Biochemist: Which surface does the binder cover on this single-stranded DNA-binding protein from Bacteroidales?

The target sequence is: MKKFENTFAVSGFVGRDAEIRQFANTSVARFSMAVGRTEKSGDESTRISAFMNIEAWRKNEKAESFDILTKGSLITVEGHFKPEEWTDADGVKHNRVILVATRFYPTADKEQKAEKQEKES

The starting binder, a 71-residue minibinder, is: QPDYEIFTVAEIFRNANLIGDYLDDDEEELMHFFLRRAMDAEDRGLIEVVFSRREAAAFKALIEIYRRRAQ

Predicted complex (target, then binder):
Amino acid sequence: MKKFENTFAVSGFVGRDAEIRQFANTSVARFSMAVGRTEKSGDESTRISAFMNIEAWRKNEKAESFDILTKGSLITVEGHFKPEEWTDADGVKHNRVILVATRFYPTADKEQKAEKQEKES
Amino acid sequence: QPDYEIFTVAEIFRNANLIGDYLDDDEEELMHFFLRRAMDAEDRGLIEVVFSRREAAAFKALIEIYRRRAQ
């Protein structure tokens, strides 16, 4: 079996308070982030962004970490893409890519100046 | 017989609550697929989810694991 790279890291503002669903032993948070890039053309800069839907799973004893997932929070998310497929009752095949957060934390302004960290992905 | 099986959103959630402590990491990830499908359906105001026969068998296998490990 081959091992392939599958990771992402993004920073951005949470678009709305996370929807948290608690099950007996685990919880899921579903939230969105405004993710974008600044693109330059000559002397002008343009910010292009879109909302991306992200989910995170935690055991219930660790679900307190979801508290930072509130509208307007500036966070950094590290995770991976999870492909899913299914076939519906009409025989139509569906595909999607789920963005799964494995780590997420507040983005601190002063740490943004120290850019020497994990740029290896 | 049909190539699919219908489950209610409610029964998917109820089974996840019963069986979650008895699953290993791989089984839990498979359960996340079913929970995600149920939450997607619920978000659209649906009360049922359609699974292929293979998916339905996988979901029933998770329930059977619980029955064996919990007893």

Structural biologist: It covers a face of strands and adjoining loops, where the target's Phe23, Trp57 and Trp86 lie among charged residues such as Arg21, Arg30, Glu55 and Glu84. The binder's second helix makes most of the contacts. All structures and binding effects here are computed, not measured, and may be mistaken.

Biochemist: Would the H32K variant be a stronger or a weaker candidate than the start?

Structural biologist: Neither; it is predicted to be equivalent. In the second helix, lysine packs against the target's Trp57 as histidine does. Binder Glu29 loses its salt bridge to target Lys82, and binder Met39 leaves Trp57. The start remains our reference, the design to beat.

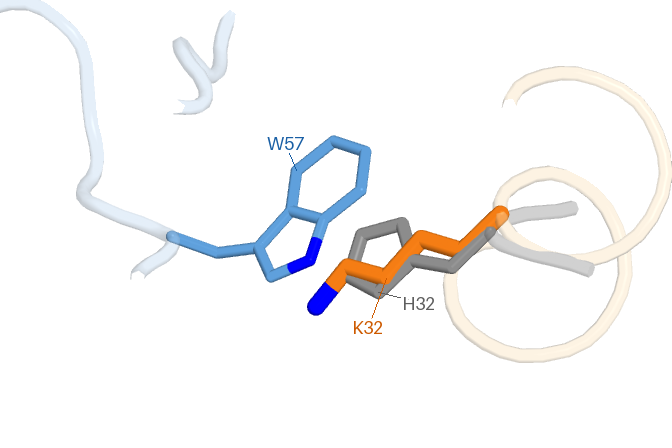
H32K beside target Trp57, with the old side chain gray, the new one orange and target residues blue. Here and below, any dashes link polar atoms that lie close in one sampled model; only those that persist from model to model count as bonds in the text.

Biochemist: I'm curious whether N17D leaves the target bound more firmly.

Structural biologist: No, just as firmly in the prediction. This first-helix residue touches the target's Ala24 and hydrogen-bonds to its backbone as either asparagine or aspartate. Binder Gly20 loses a backbone hydrogen bond to target Asn25, at no evident cost.

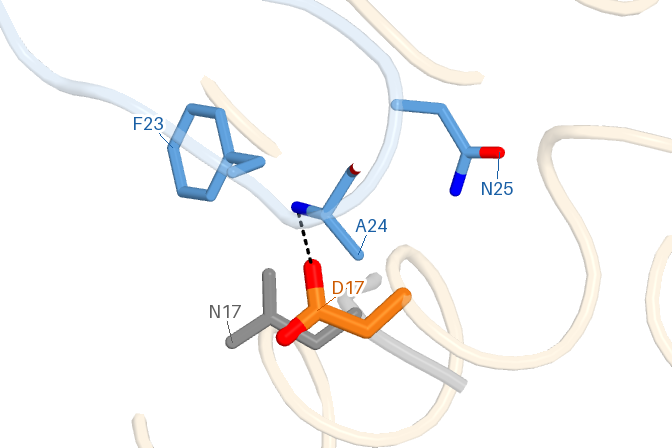
N17D with target Phe23, Ala24 and Asn25.

Biochemist: Consider E42W. Does it raise, lower or preserve binding?

Structural biologist: It lowers predicted binding. Glu42, in the second helix, forms a salt bridge with the target's Arg21, which tryptophan only grazes. A new bridge from binder Asp40 to target Arg30 apparently cannot compensate.

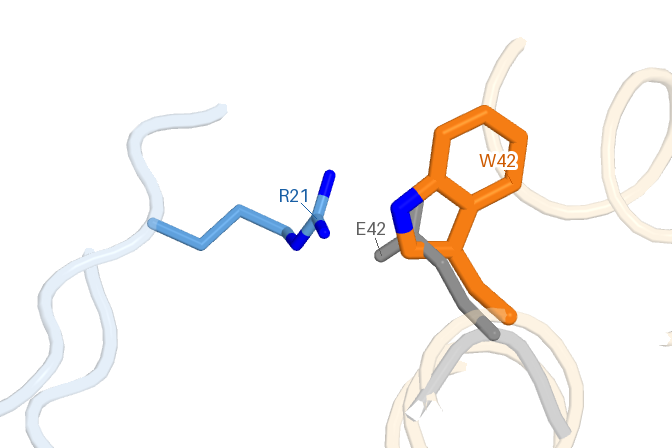
E42W with target Arg21.

Biochemist: Tell me whether R36L gains or loses affinity.

Structural biologist: It loses a great deal of predicted affinity. From the second helix, Arg36 lies against the target's Glu55 and Ile98 and forms salt bridges with Glu55 and Glu84. Leucine cannot pair with those acids, which may be why the variant has no reliable placement on the target.

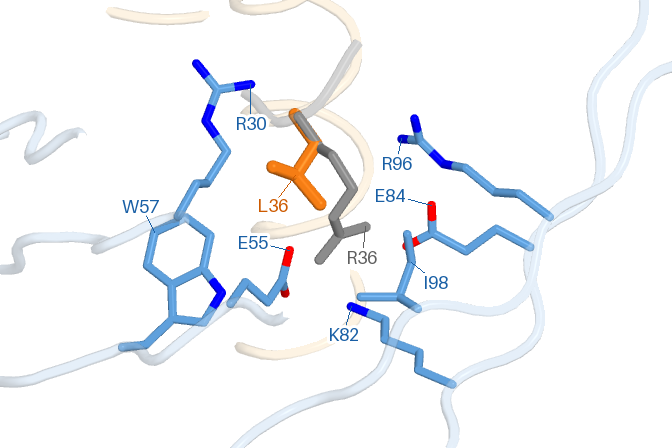
R36L with target residues including Glu55, Glu84 and Ile98.

Biochemist: Claim: I19L and the reference bind about equally. True or false?

Structural biologist: False; the variant is predicted to bind better. Ile19, in a binder loop, makes no lasting contact, whereas leucine rests on the target's Thr26 and Trp57 and hydrogen-bonds to Asn25 through its backbone. Branching farther from the backbone probably helps it fit. Binder Ala16 now meets target Phe23, and binder Asn17 trades Ala24 for a backbone bond to Asn25, while Gly20 loses its own. I19L becomes the reference.

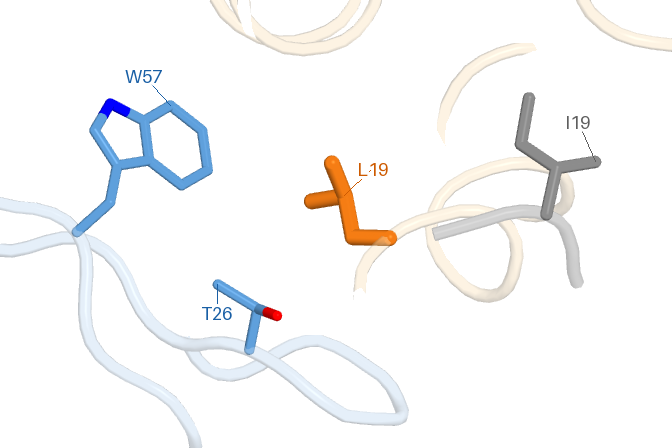
I19L with target Thr26 and Trp57, the old binder laid onto the new pose.

Biochemist: On that background, would N17D be a stronger or a weaker candidate?

Structural biologist: Weaker, the prediction suggests. Asp17 touches the target's Ala24 but lacks Asn17's backbone bond to Asn25. Since the same mutation is neutral in the starting design, its cost seems to depend on how the neighboring loop sits.

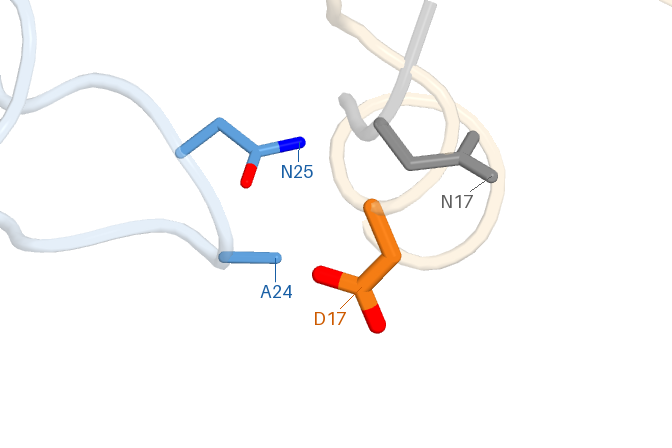
N17D with target Ala24 and Asn25.

Biochemist: Does F33H leave the target bound more firmly?

Structural biologist: No, about as firmly, as modelled. Phe33, in the second helix, leans on the target's Glu84. Histidine keeps that contact and adds a hydrogen bond, with no net benefit, so we keep phenylalanine.

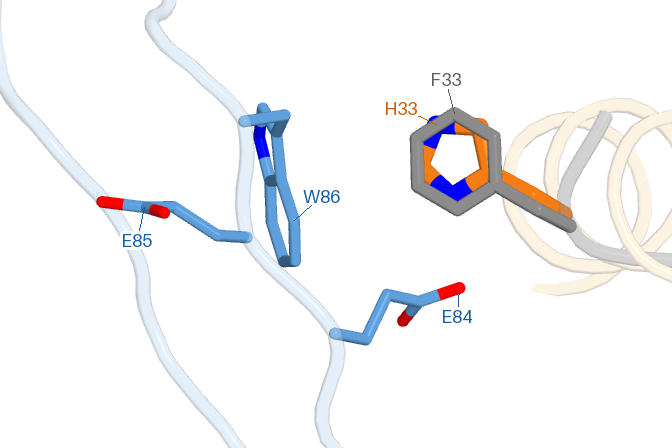
F33H with target Glu84, Glu85 and Trp86.

Biochemist: Consider E29I. Is binding raised, lowered or preserved?

Structural biologist: Sharply lowered, in the prediction. Here Glu29, in the second helix, only brushes the target's His80 and Lys82, and isoleucine brushes Lys82. Farther off, the binder's Ala16 leaves Phe23, Leu19 loses its bond to Asn25, and Asn17 shifts from Asn25 to Ala24. Removing an acid near a lysine may matter, but such faint local contacts hardly explain so large a drop.

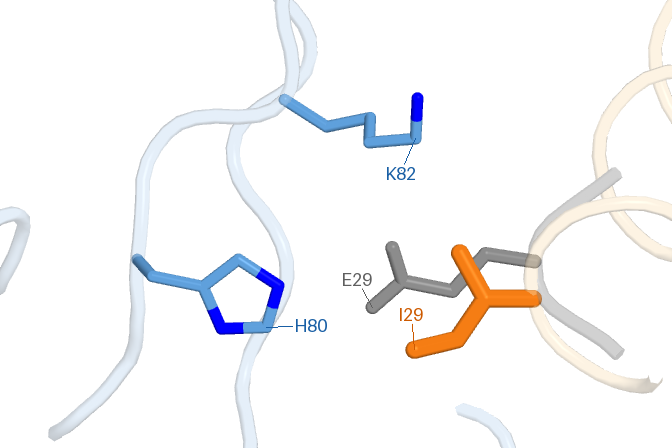
E29I with target His80 and Lys82.

Biochemist: Tell me whether R36K gains or loses affinity.

Structural biologist: Predicted affinity falls steeply. Arg36 bridges the target's Glu55 and Glu84 and lies along Ile98 and the like-charged Arg96. Lysine keeps the charge, yet yields no dependable pose. I infer that the site needs arginine's reach and broad hydrogen-bonding tip.

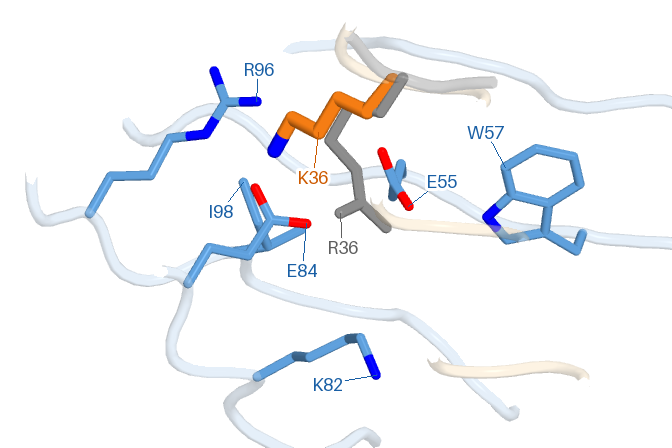
R36K laid onto the earlier design's pose, with target residues including Glu55, Glu84, Arg96 and Ile98.

Biochemist: Claim: N15R binds about as well as the reference. True or false?

Structural biologist: False; it is expected to bind worse. Neither side chain at this first-helix position holds a contact, so any effect is probably indirect. The binder's Ala16, Asn17 and Leu19 rearrange as they do with E29I, and its Glu28 gains a salt bridge to target Lys59.

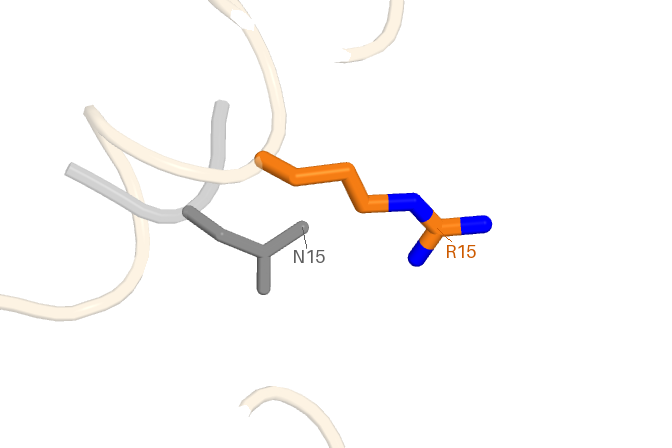
N15R, with no target residue close enough to draw.

Biochemist: Would L19S make a stronger or a weaker candidate?

Structural biologist: Weaker, by the prediction. Serine loses leucine's packing on the target's Thr26 and Trp57 and only skims Asn25. Binder Ala16 also leaves Phe23, though binder Asp21 pairs with target Lys59. Serine is probably too small and polar to fill leucine's place.

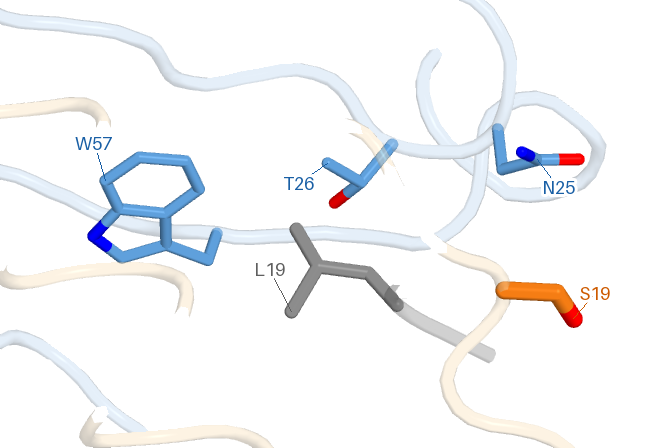
L19S with target Asn25, Thr26 and Trp57.

Biochemist: I wonder whether M39Y holds the target more firmly.

Structural biologist: No, far less firmly, as computed. Met39, in the second helix, nestles among the target's Arg21, Phe23, Val28, Arg30 and Trp57. Tyrosine loses Arg21 and Phe23, while binder Arg36 stops packing against Glu84 and Asn17 loses its bond to Asn25. A rigid ring likely fits poorly where methionine can bend.

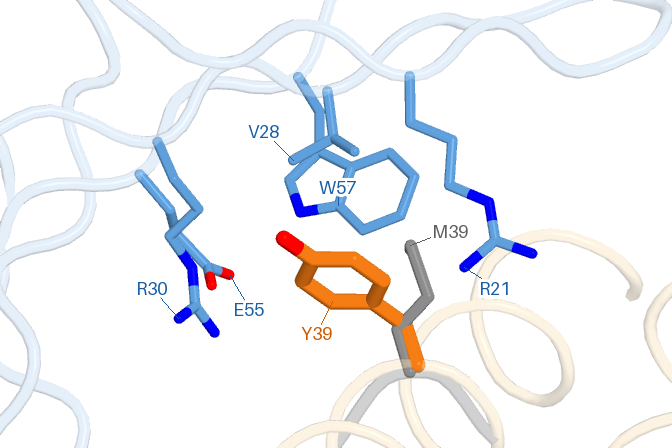
M39Y with target Arg21, Val28, Arg30, Glu55 and Trp57, the old binder laid onto the new pose.

Biochemist: Consider D26Q. Does it raise, lower or preserve binding?

Structural biologist: It lowers modelled binding. Neither residue at this second-helix position has a stable target contact. However, binder Leu19 lets go of Asn25 and Thr26, and Ala16 of Phe23, while Asn17 picks up Ala24. Aspartate may help position the preceding loop, though the contacts don't establish that.

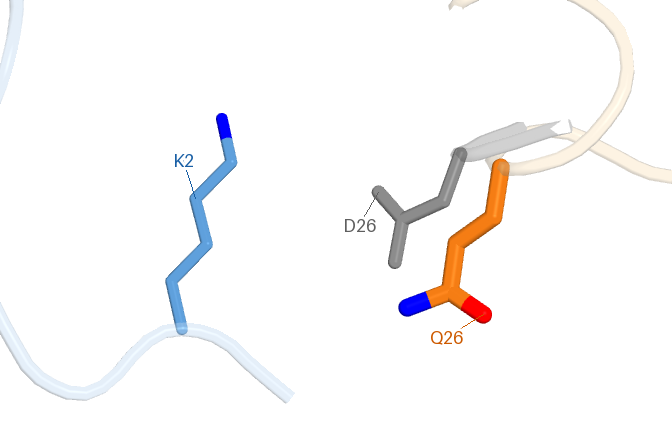
D26Q with target Lys2.

Biochemist: Tell me whether H32M gains or loses affinity.

Structural biologist: It is predicted to lose affinity. Methionine lies against the target's Trp57 just as histidine does, so the contacts offer no explanation. Perhaps the position prefers a polar side chain.

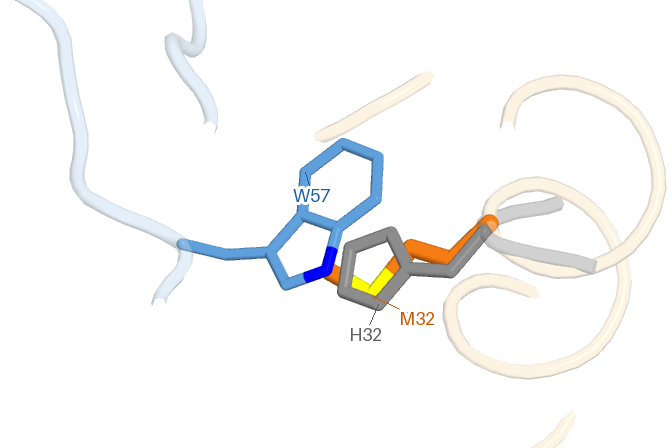
H32M with target Trp57.

Biochemist: Claim: L35Y and the reference bind about equally. True or false?

Structural biologist: False; predicted binding is much worse. Leu35, in the second helix, sits against the target's Phe23 and Trp57. With tyrosine, no trustworthy pose emerges, plausibly because its larger ring crowds those aromatics.

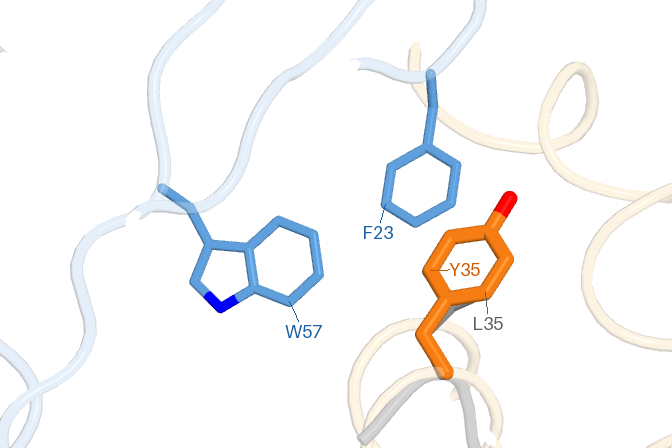
L35Y with target Phe23 and Trp57.

Biochemist: With Leu19 in place, would H32K be stronger or weaker?

Structural biologist: Stronger, it seems from the prediction. The contact with target Trp57 persists, binder Phe33 gains Trp86, and binder Met39 leaves Phe23. A positive charge can interact favorably with a tryptophan ring, but the mutation is neutral in the starting design, so any benefit depends on context. I19L+H32K becomes the reference.

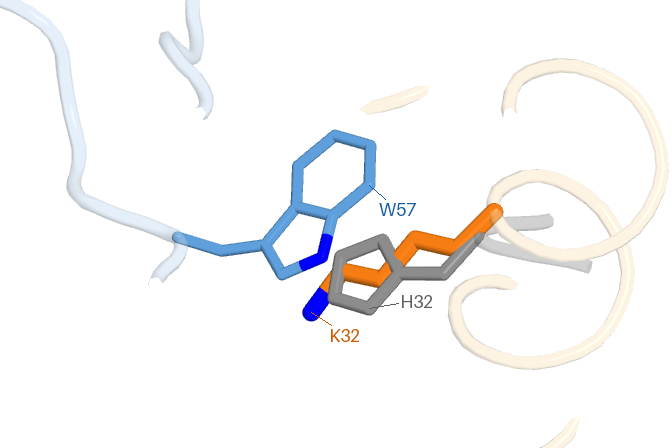
H32K with target Trp57.

Biochemist: I'm curious whether A16G leaves the target bound more firmly.

Structural biologist: Yes, more firmly, as modelled. Ala16, in the first helix, packs against the target's Phe23, which glycine scarcely reaches. In exchange, binder Asn17 regains its packing and hydrogen bond with Ala24, and binder Asp21 hydrogen-bonds to Asn25. Removing the methyl group may let this stretch settle against the target's loop. The reference is now I19L+H32K+A16G.

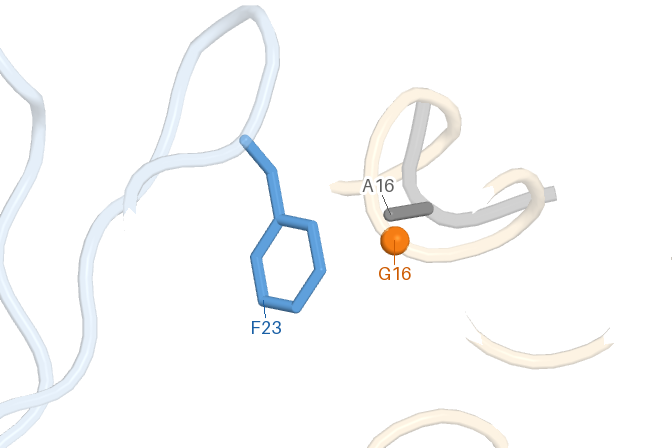
A16G with target Phe23.

Biochemist: Consider E55L in the binder. Does it raise, lower or preserve binding?

Structural biologist: It preserves predicted binding. The binder's Glu55, in its third helix, lightly touches the target's Trp86 and Thr87. Leucine packs against Trp86 without a clear advantage, so the reference stands.

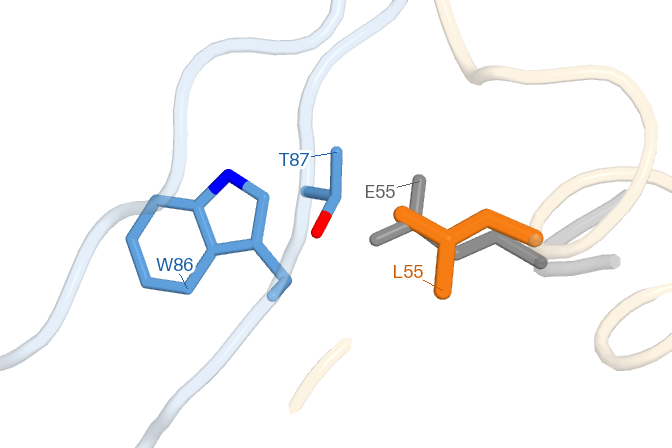
Binder E55L with target Trp86 and Thr87.

Biochemist: Tell me whether R36L gains or loses affinity on this background.

Structural biologist: It loses heavily in predicted affinity. Leucine touches the target's Glu55 and Trp57, but arginine's salt bridges to Glu55 and Glu84 vanish, probably the main cost. The binder's Tyr4, Asp21 and Phe33 also lose contacts, and new ones from its Glu29 and Met39 do not make up the difference.

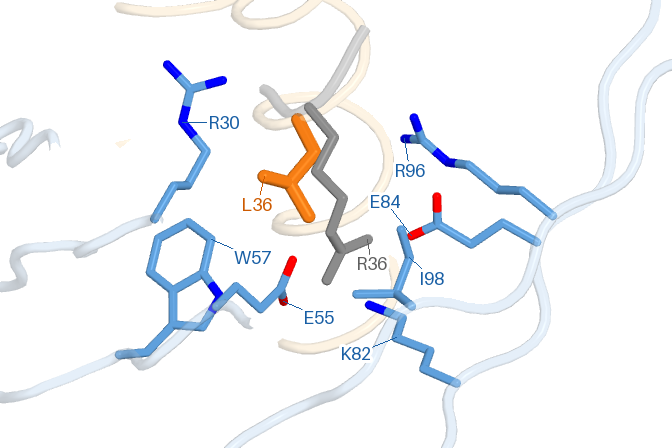
R36L with target residues including Glu55, Trp57, Glu84 and Ile98.

Biochemist: Which design comes out best overall?

Structural biologist: I19L+H32K+A16G, which is predicted to bind far better than the start, with a confidently modelled interface.

Its sequence is: QPDYEIFTVAEIFRNGNLLGDYLDDDEEELMKFFLRRAMDAEDRGLIEVVFSRREAAAFKALIEIYRRRAQ

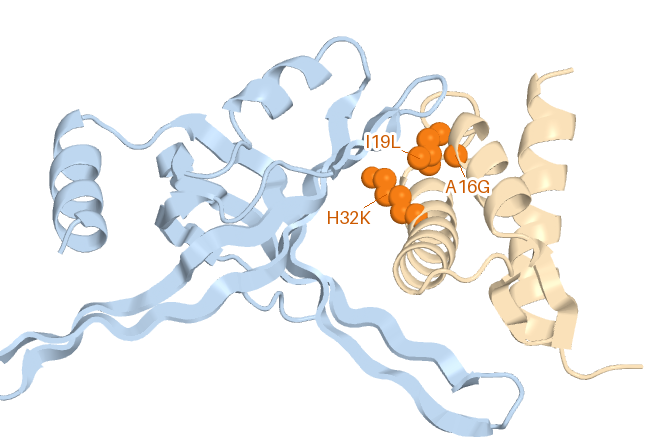
The final complex, with the target pale blue, the binder pale orange and the side chains changed by I19L+H32K+A16G as orange spheres.

Biochemist: So what does this target want from a binder?

Structural biologist: The predictions favor a helix that matches its charges and fits closely around its aromatics. Binder position 36 needs arginine to bridge the target's Glu55 and Glu84; neither leucine nor lysine substitutes. Leu35 suits target Phe23 and Trp57, and flexible Met39 suits Val28 and Arg30. Acids at binder positions 29 and 42 face target Lys82 and Arg21, and the untested Asp40 and Asp43 pair with Arg96 and Arg30.

Beside the target's Trp57, the predictions favor leucine at binder position 19 and, with it, lysine at 32. In that setting, glycine at 16 and asparagine at 17 suit the target loop from Phe23 to Asn25. Binder positions 33 and 55 tolerate the replacements tried.

The predictions argue against tyrosine at 35 or 39, isoleucine at 29, tryptophan at 42, serine at 19 and methionine at 32. They also favor keeping the binder's Asn15 and Asp26, even though neither steadily touches the target.